Mutating a minibinder against a DUF2975 domain-containing protein

The target is a DUF2975 domain-containing protein from Sphingomonadales.

Target sequence: MPIATLTQLQEKSRSLQSLFSWLFGFGCFLLFSEMAYMPLKAVVLAGPGDVDAAWQTLGRTAVNALPSLALLAALWSARTLFRVLATGEVLTAASSTALGRVGDWLIVSAIFGLVLGPFGDKFDLLGTAYFGTLVTLTALGLAIRLLGRIHALAADIAADNRQII

Starting binder sequence: KKKKKKKKKIKEELFDFFGPFFKDLIDKLEEELEDFLELLKELAEEDGDEEEEVFVELLSFLAKHFVPFLSVFLSDKIFFFFENFDDFFFD

Predicted starting complex, target first:
């Protein structure tokens, strides 16, 4: 029974690892097109009188990309979690660390949005909806980080009580 | 106005193709995550540890909220890509 369940967990972990890899790849592509298209077009097309506007556009694009980069890092951490789980390390320090990293990156993304948003045009444009989304993301990240700490305690108890065959 | 209508039709056709693809990816992620969490719950019940059972219940709750958030994030990036599609390929 436990061996059959662990084998099924490993199969699902490989499937989830693949799905998060696809999502990470698509997210990277979409962010790169957003980040590369706007600043490169502005810099290439800038005349001598427009060079200050082109640099301002590049700076705004870079600031707006930071929360999204953190979300992509969280997706990569989720992929790493399921990669570790696919090797059969369900209740180990490695899986607990990877889960905690998912929470950490979600919190970092929310912090970037909260700190950088009020100084950009997006805060005025998205107002209450933008703020509410960042509060929700912060709460989700904190809860996931807490679960990572609980998971680490469970992994210590499992290591003391038995070995997995 | 006819030129705008032709460009919008091409944009809508591409969006209609990629939209269901990303929805299918998100739906499959949700299904696989639910299956994974159910298996983890069975493992926690075999150990008889109440702390593991509470952990799995909390993780299930958070996963149910994480997937919709991810769906919104990707949809926003897909919308941005297609709004700027004309600037890449059409003057």
């Amino acid at each position: 029974m436990p061996i059959a369940t662990l084998t099924q967990l490993q199969e699902k972990s490989r499937s989830l690892q693949s799905l998060f890899s696809w999502l990470f790849g698509f997210g990277c592509f979409l962010l790169f097109s957003e980040m590369a298209y706007m600043p490169l077009k502005a810099v290439v097309l800038a005349g001598p009188g427009d060079v200050d506007a082109a640099w301002q556009t590049l700076g705004r694009t870079a600031v707006n990309a930071l929360p999204s980069l953190a979300l992509l890092a969280a997706l990569w951490s989720a992929r790493t979690l399921f990669r570790v789980l696919a090797t059969g390390e369900v209740l180990t320090a490695a899986s607990s660390t990877a889960l905690g990293r998912v929470g950490d990156w979600l919190i970092v993304s929310a912090i970037f949005g909260l700190v950088l948003g009020p100084f950009g045009d997006k805060f005025d444009l998205l107002g209450t909806a933008y703020f509410g989304t960042l509060v929700t993301l912060t709460a989700l990240g904190l809860a996931i980080r807490l679960l990572g700490r609980i998971h680490a305690l469970a992994a210590d108890i499992a290591a003391d009580n038995r070995q997995i065959i | 106005k006819k030129k705008k209508k032709k460009k919008k039709k091409i944009k809508e056709e591409l969006f209609d193709f990629f939209g269901p693809f990303f929805k299918d990816l998100i739906d499959k992620l949700e299904e696989e995550l639910e299956d994974f969490l159910e298996l983890l719950k069975e493992l926690a019940e075999e150990d008889g540890d109440e702390e593991e059972e509470v952990f799995v219940e909390l993780l299930s709750f958070l996963a149910k909220h994480f997937v919709p958030f991810l769906s919104v994030f990707l949809s926003d990036k897909i919308f941005f890509f297609f709004e700027n599609f004309d600037d890449f390929f059409f003057d």

Every structure and outcome here comes from prediction, and no affinity has been measured.

We begin with the binder mutation Glu46Asp, and predicted binding is essentially unchanged. Glu46, on the binder's first helix, only grazes the target's Met1, Pro2 and Thr5. The shorter aspartate keeps the charge and rests against Pro2, apparently a minor adjustment. The starting sequence remains our working design.

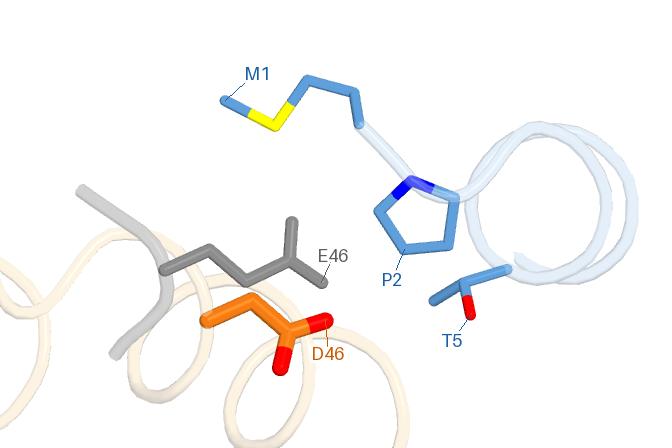
Glu46Asp beside target Met1, Pro2 and Thr5, with the old side chain gray, the new one orange and target residues blue. These views use one predicted model apiece and draw its polar contacts as dashes; some don't hold up in repeat predictions, and the text doesn't count them.

Next we pair Leu39Phe with Phe73Tyr, and the score stays level. On the first helix, Phe39 keeps leucine's contacts with target Gln8 and Leu9 and adds Lys12. On the second, Tyr73 adds a hydrogen bond to target Ser68. However, binder Glu32 loses its salt bridge to Lys12, so gains and losses may cancel. We keep neither mutation.

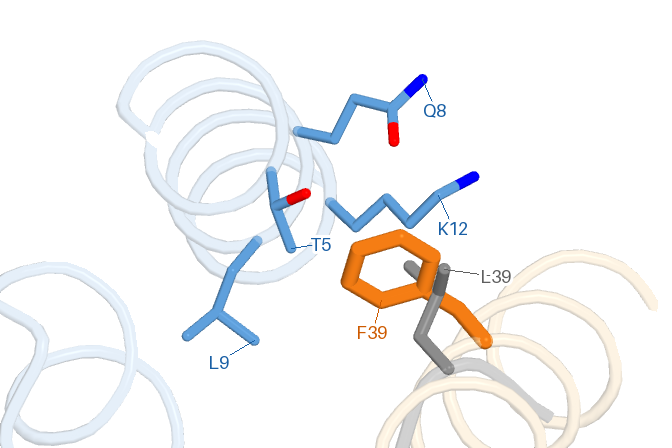
Leu39Phe with target Thr5, Gln8, Leu9 and Lys12.

Phe55Tyr gives us a better predicted binder. On the second helix, Phe55 lies against target Leu147 and His151. Tyrosine retains Leu147, reaches Ile150 and forms a hydrogen bond with His151. A ring bearing a hydroxyl plausibly suits this spot, where hydrophobic side chains meet a polar one. This becomes the working design.

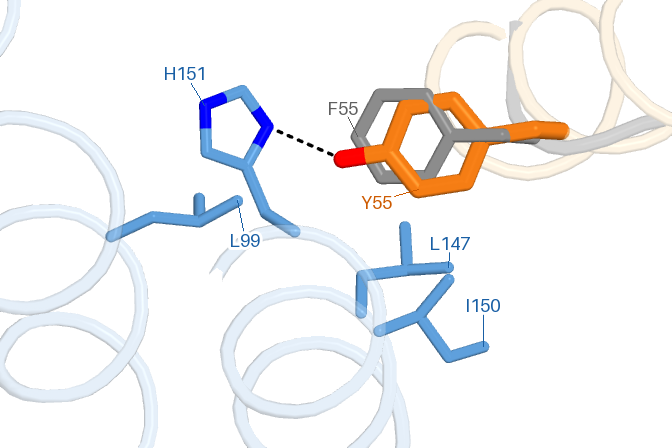
Phe55Tyr among target Leu99, Leu147, Ile150 and His151.

With Asp91Asn, predicted binding is about the same. Asp91, at the binder's tail, has a backbone hydrogen bond with target Lys41, whereas the neutral asparagine finds no lasting partner. That bond seems dispensable, but nothing is gained, so aspartate stays.

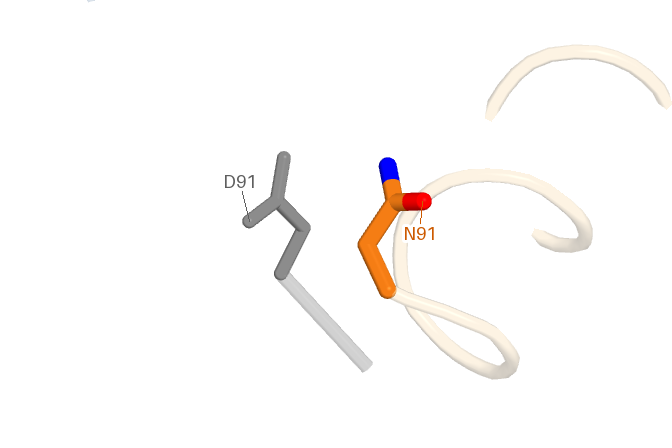
Asp91Asn, with the old binder overlaid on the new pose and no target residue near enough to draw.

The Leu33Arg design is inferior by the score. Leu33, in the first helix, sits against target Leu16, while arginine makes no stable contact. Binder Phe36 and Leu40 also lose touch with target Leu85 and Leu9, respectively. A long, charged side chain probably fits badly into this hydrophobic patch, and we keep leucine.

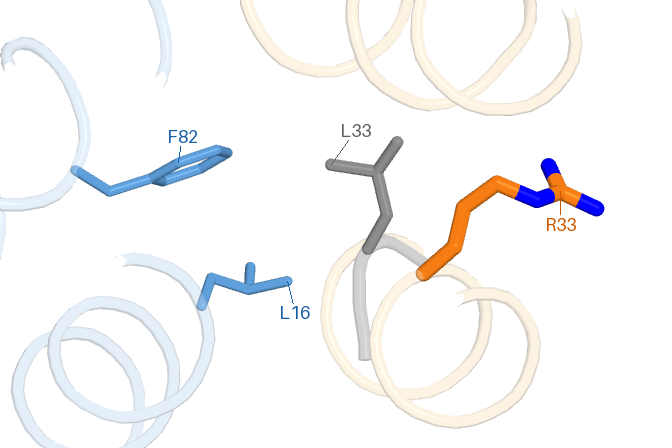
Leu33Arg beside target Leu16 and Phe82.

Predicted binding is weaker with Phe73Ile. The binder's ring spans target Ser68, Leu71 and Leu72, but isoleucine reaches only Leu71. Recall that tyrosine was tolerated here as part of a pair, which suggests that the breadth of an aromatic ring is what counts. Phe73 stays.

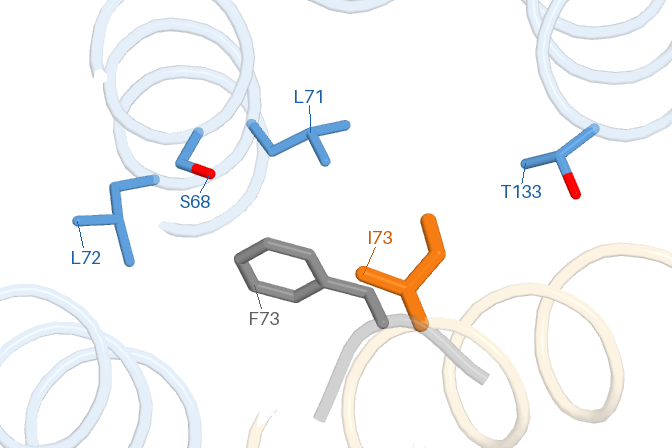
Phe73Ile with target Ser68, Leu71, Leu72 and Thr133.

Phe36Leu makes a poorer predicted binder. From the first helix, Phe36 nestles among target Leu9, Lys12, Leu16, Phe82 and Leu85. Leucine preserves most of this but falls short of Leu85. It is still hydrophobic, so the likely problem is that it fills less of the space. We retain the ring.

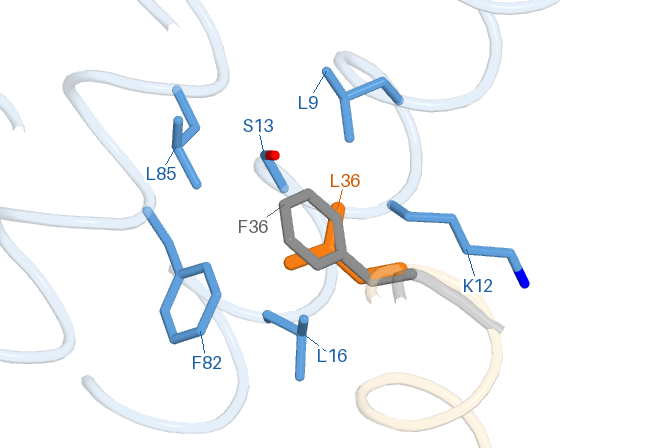
Phe36Leu among target Leu9, Lys12, Ser13, Leu16, Phe82 and Leu85.

Now take Phe66Leu together with Lys77Phe: this design is far inferior by the score. In the working design's second helix, Phe66 meets target Phe20, Leu106 and Leu140. Lys77 lies along target Leu30, with a salt bridge to Glu34 and a hydrogen bond to Ser68. The mutant cannot be placed reliably on the target, so we have no new contacts to read. Shrinking the ring, removing lysine's charged tip, or both could be responsible. We discard the pair.

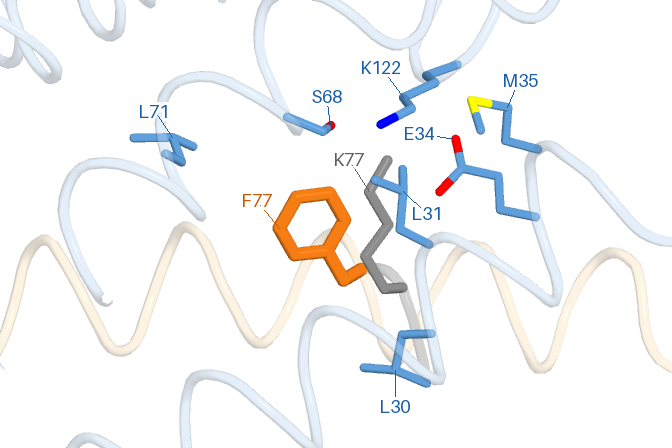
Lys77Phe with target Leu30, Leu31, Glu34, Met35, Ser68, Leu71 and Lys122.

With Leu59Ala, predicted binding is stronger. Leu59, on the second helix, leans on target Leu147, which alanine only brushes. Elsewhere, binder Leu33 gains contact with target Phe82, and binder Asn84 with target Met38. Perhaps less bulk lets the helices settle more comfortably, although the local contact alone does not explain the result. Ala59 joins Tyr55 in the working design.

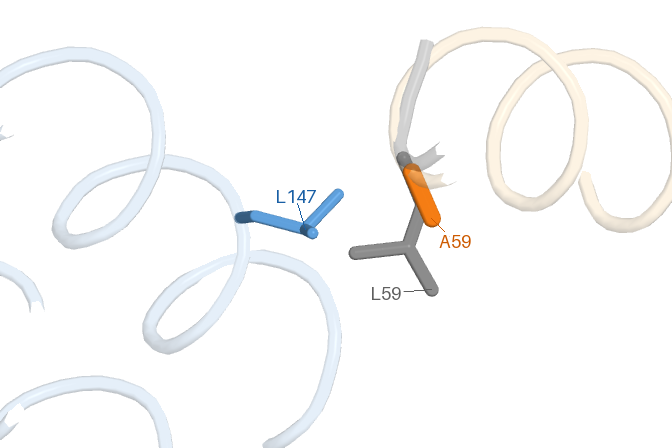
Leu59Ala beside target Leu147.

Phe88Ser leaves the score much as it was. Near the end of the second helix, the ring touches target Ser33 and Tyr37. Serine instead meets Met38 and makes a backbone hydrogen bond with Lys41, while binder Asp87 and Asp91 lose their links to that lysine. This end seems able to trade contacts at little cost. The mutation is not carried forward.

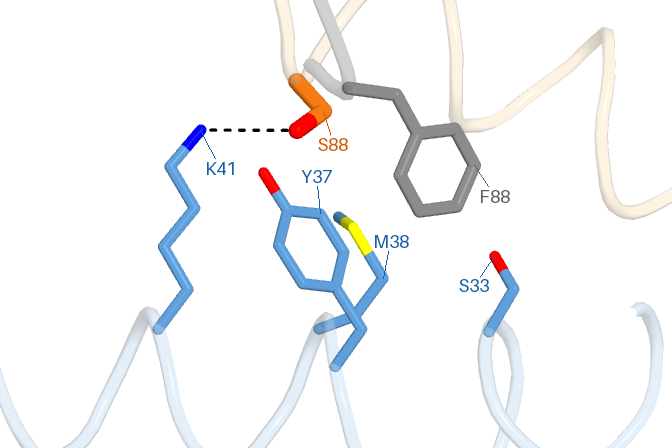
Phe88Ser with target Ser33, Tyr37, Met38 and Lys41.

Leu25Val yields a comparable predicted binder. On the first helix, leucine skims target Leu19, whereas valine engages Trp22 and Leu23. Losses elsewhere, including binder Phe22 against target Phe26 and binder Ile78 against target Leu30, may offset that. We stay with Leu25.

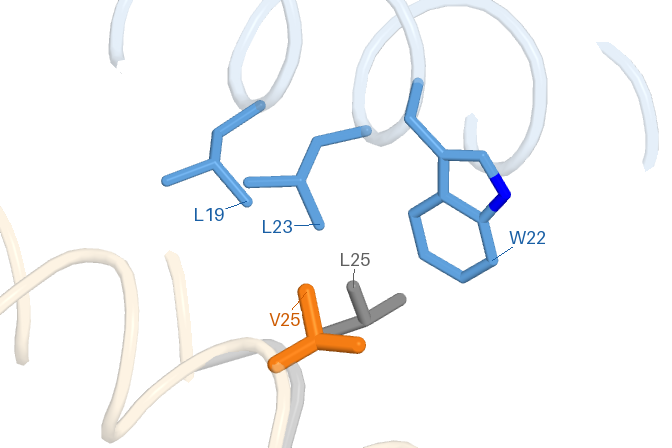
Leu25Val near target Leu19, Trp22 and Leu23.

Leu40Ala weakens predicted binding. Leu40, on the first helix, rests against target Leu9, and alanine can hardly reach it. The same substitution helped at position 59, but here it appears to remove useful hydrophobic contact, so the leucine remains.

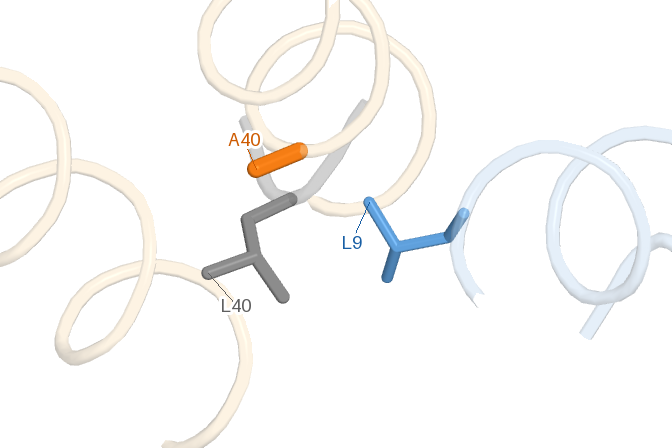
Leu40Ala beside target Leu9.

Glu46Asp returns, now alongside Tyr55 and Ala59, and makes no real difference to the score. Glutamate is in faint contact with target Met1 and Pro2, and aspartate with Pro2 alone. The position looks peripheral, and the working design is unchanged.

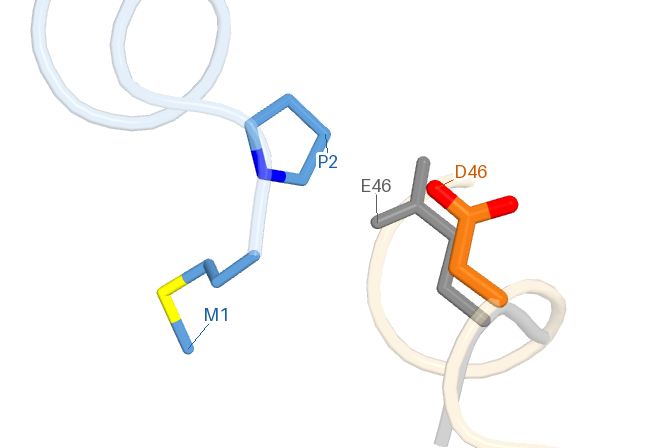
Glu46Asp near target Met1 and Pro2.

Combining Leu25Tyr and Leu43Phe, we find predicted binding about equal to that of the working design. Tyr25 lies against target Leu19, Trp22 and Leu23 and hydrogen bonds to the Leu19 backbone. Farther along the helix, Phe43 keeps target Pro2 and adds Met1. As with Val25, binder Phe22 loses target Phe26, which may counter the new contacts. Neither mutation is kept.

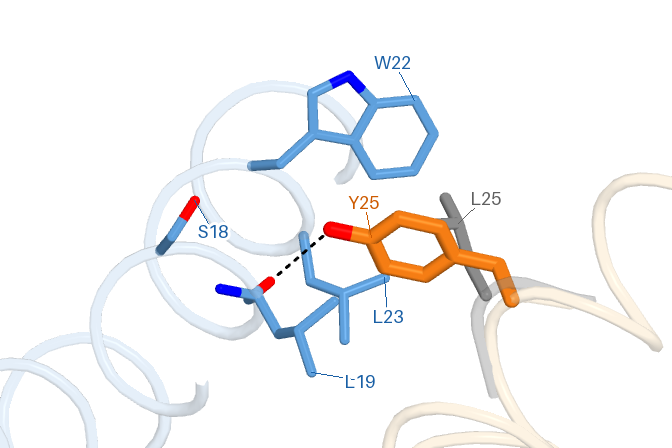
Leu25Tyr with target Ser18, Leu19, Trp22 and Leu23.

The Ile26Thr design is a poorer predicted binder. Ile26, in the first helix, touches target Leu23, while the smaller, more polar threonine has no persistent contact. Losing that hydrophobic pairing is the likely cost, and we hold on to isoleucine.

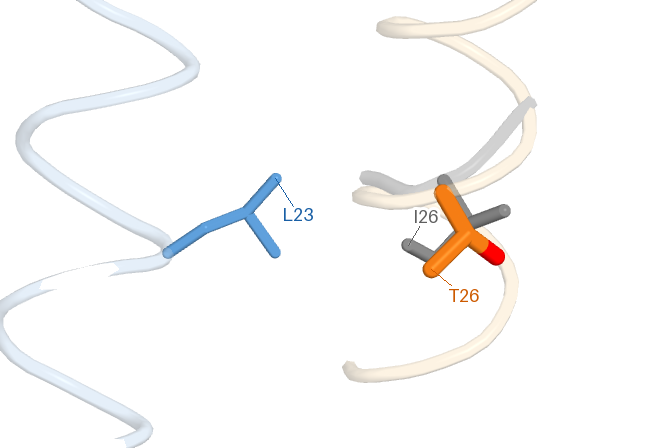
Ile26Thr beside target Leu23.

Leu29Thr with Leu70Ile is superior by the score. On the first helix, Thr29 keeps leucine's contacts with target Leu19 and Phe20 and adds Leu23. On the second, Ile70 meets target Leu75, as leucine did. Binder Phe66 also gains target Val102, and binder Phe88 and Phe89 form backbone hydrogen bonds with target Tyr37 and Lys41, respectively. These beta-branched side chains may adjust how the helices sit, but we cannot credit either alone. Both enter the working design.

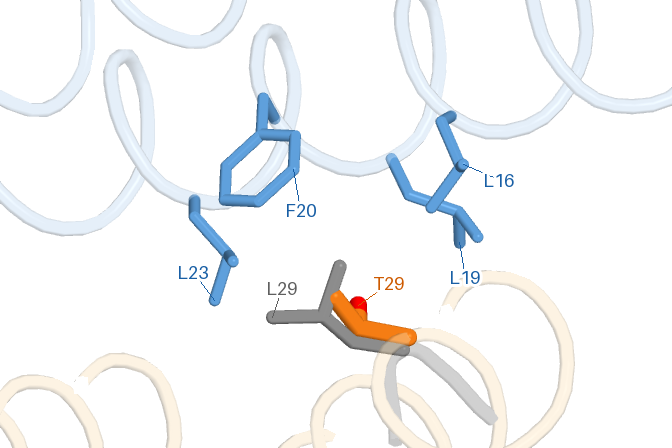
Leu29Thr among target Leu16, Leu19, Phe20 and Leu23.

When Leu33Glu and Phe89Tyr come together, predicted binding is weaker. Leu33 contacts target Leu16 and Phe82, whereas glutamate merely grazes Leu16. In the binder's tail, Tyr89 lacks the backbone hydrogen bond that Phe89 makes with target Lys41. The arginine result makes charge at position 33 a reasonable suspect, though the tail may contribute too. We take neither mutation.

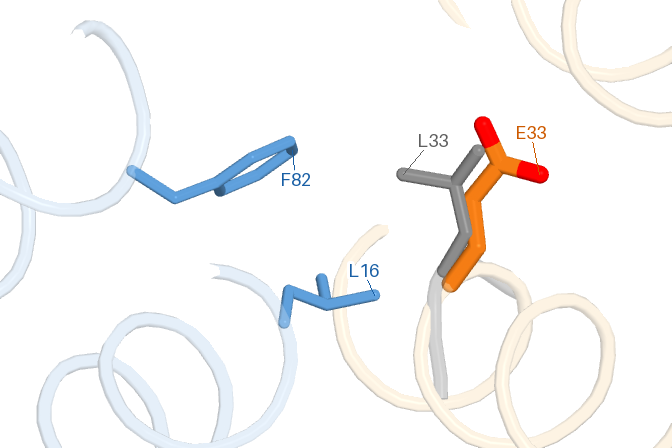
Leu33Glu beside target Leu16 and Phe82.

The best design overall carries Leu29Thr, Phe55Tyr, Leu59Ala and Leu70Ile. It is a far better predicted binder than the starting sequence, and its interface is modelled with confidence.

Final binder sequence: KKKKKKKKKIKEELFDFFGPFFKDLIDKTEEELEDFLELLKELAEEDGDEEEEVYVELASFLAKHFVPFISVFLSDKIFFFFENFDDFFFD

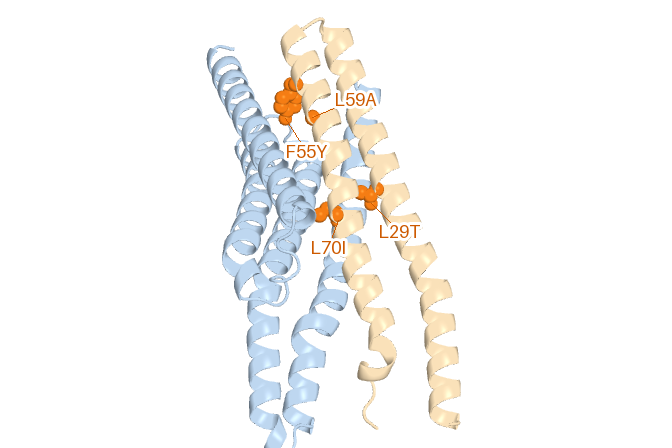
The whole final complex, with the target pale blue, the binder pale orange and the mutated side chains as orange spheres.

So what does this target want? The predictions favor a long, mostly hydrophobic face spread over two helices. On the binder's first helix, they favor a large ring at position 36, reaching target Phe82 and Leu85, and substantial aliphatic side chains at 26, 33 and 40. On the second, they favor an aromatic ring at 73 and tyrosine at 55, where it can hydrogen bond to target His151. Smaller or differently shaped residues have a place too: alanine at 59, and threonine at 29 in combination with isoleucine at 70.

The predictions argue against charge at 33, against trimming 26, 36, 40 or 73, and especially against replacing Phe66 and Lys77 together, which gives up both a ring in a hydrophobic patch and a salt bridge to target Glu34. The mutations tried at binder positions 25, 43, 46, 88 and 91 make little difference, even when they add contacts. Against this target, stronger predicted binding seems to come from matching each side chain's size and polarity to its own patch.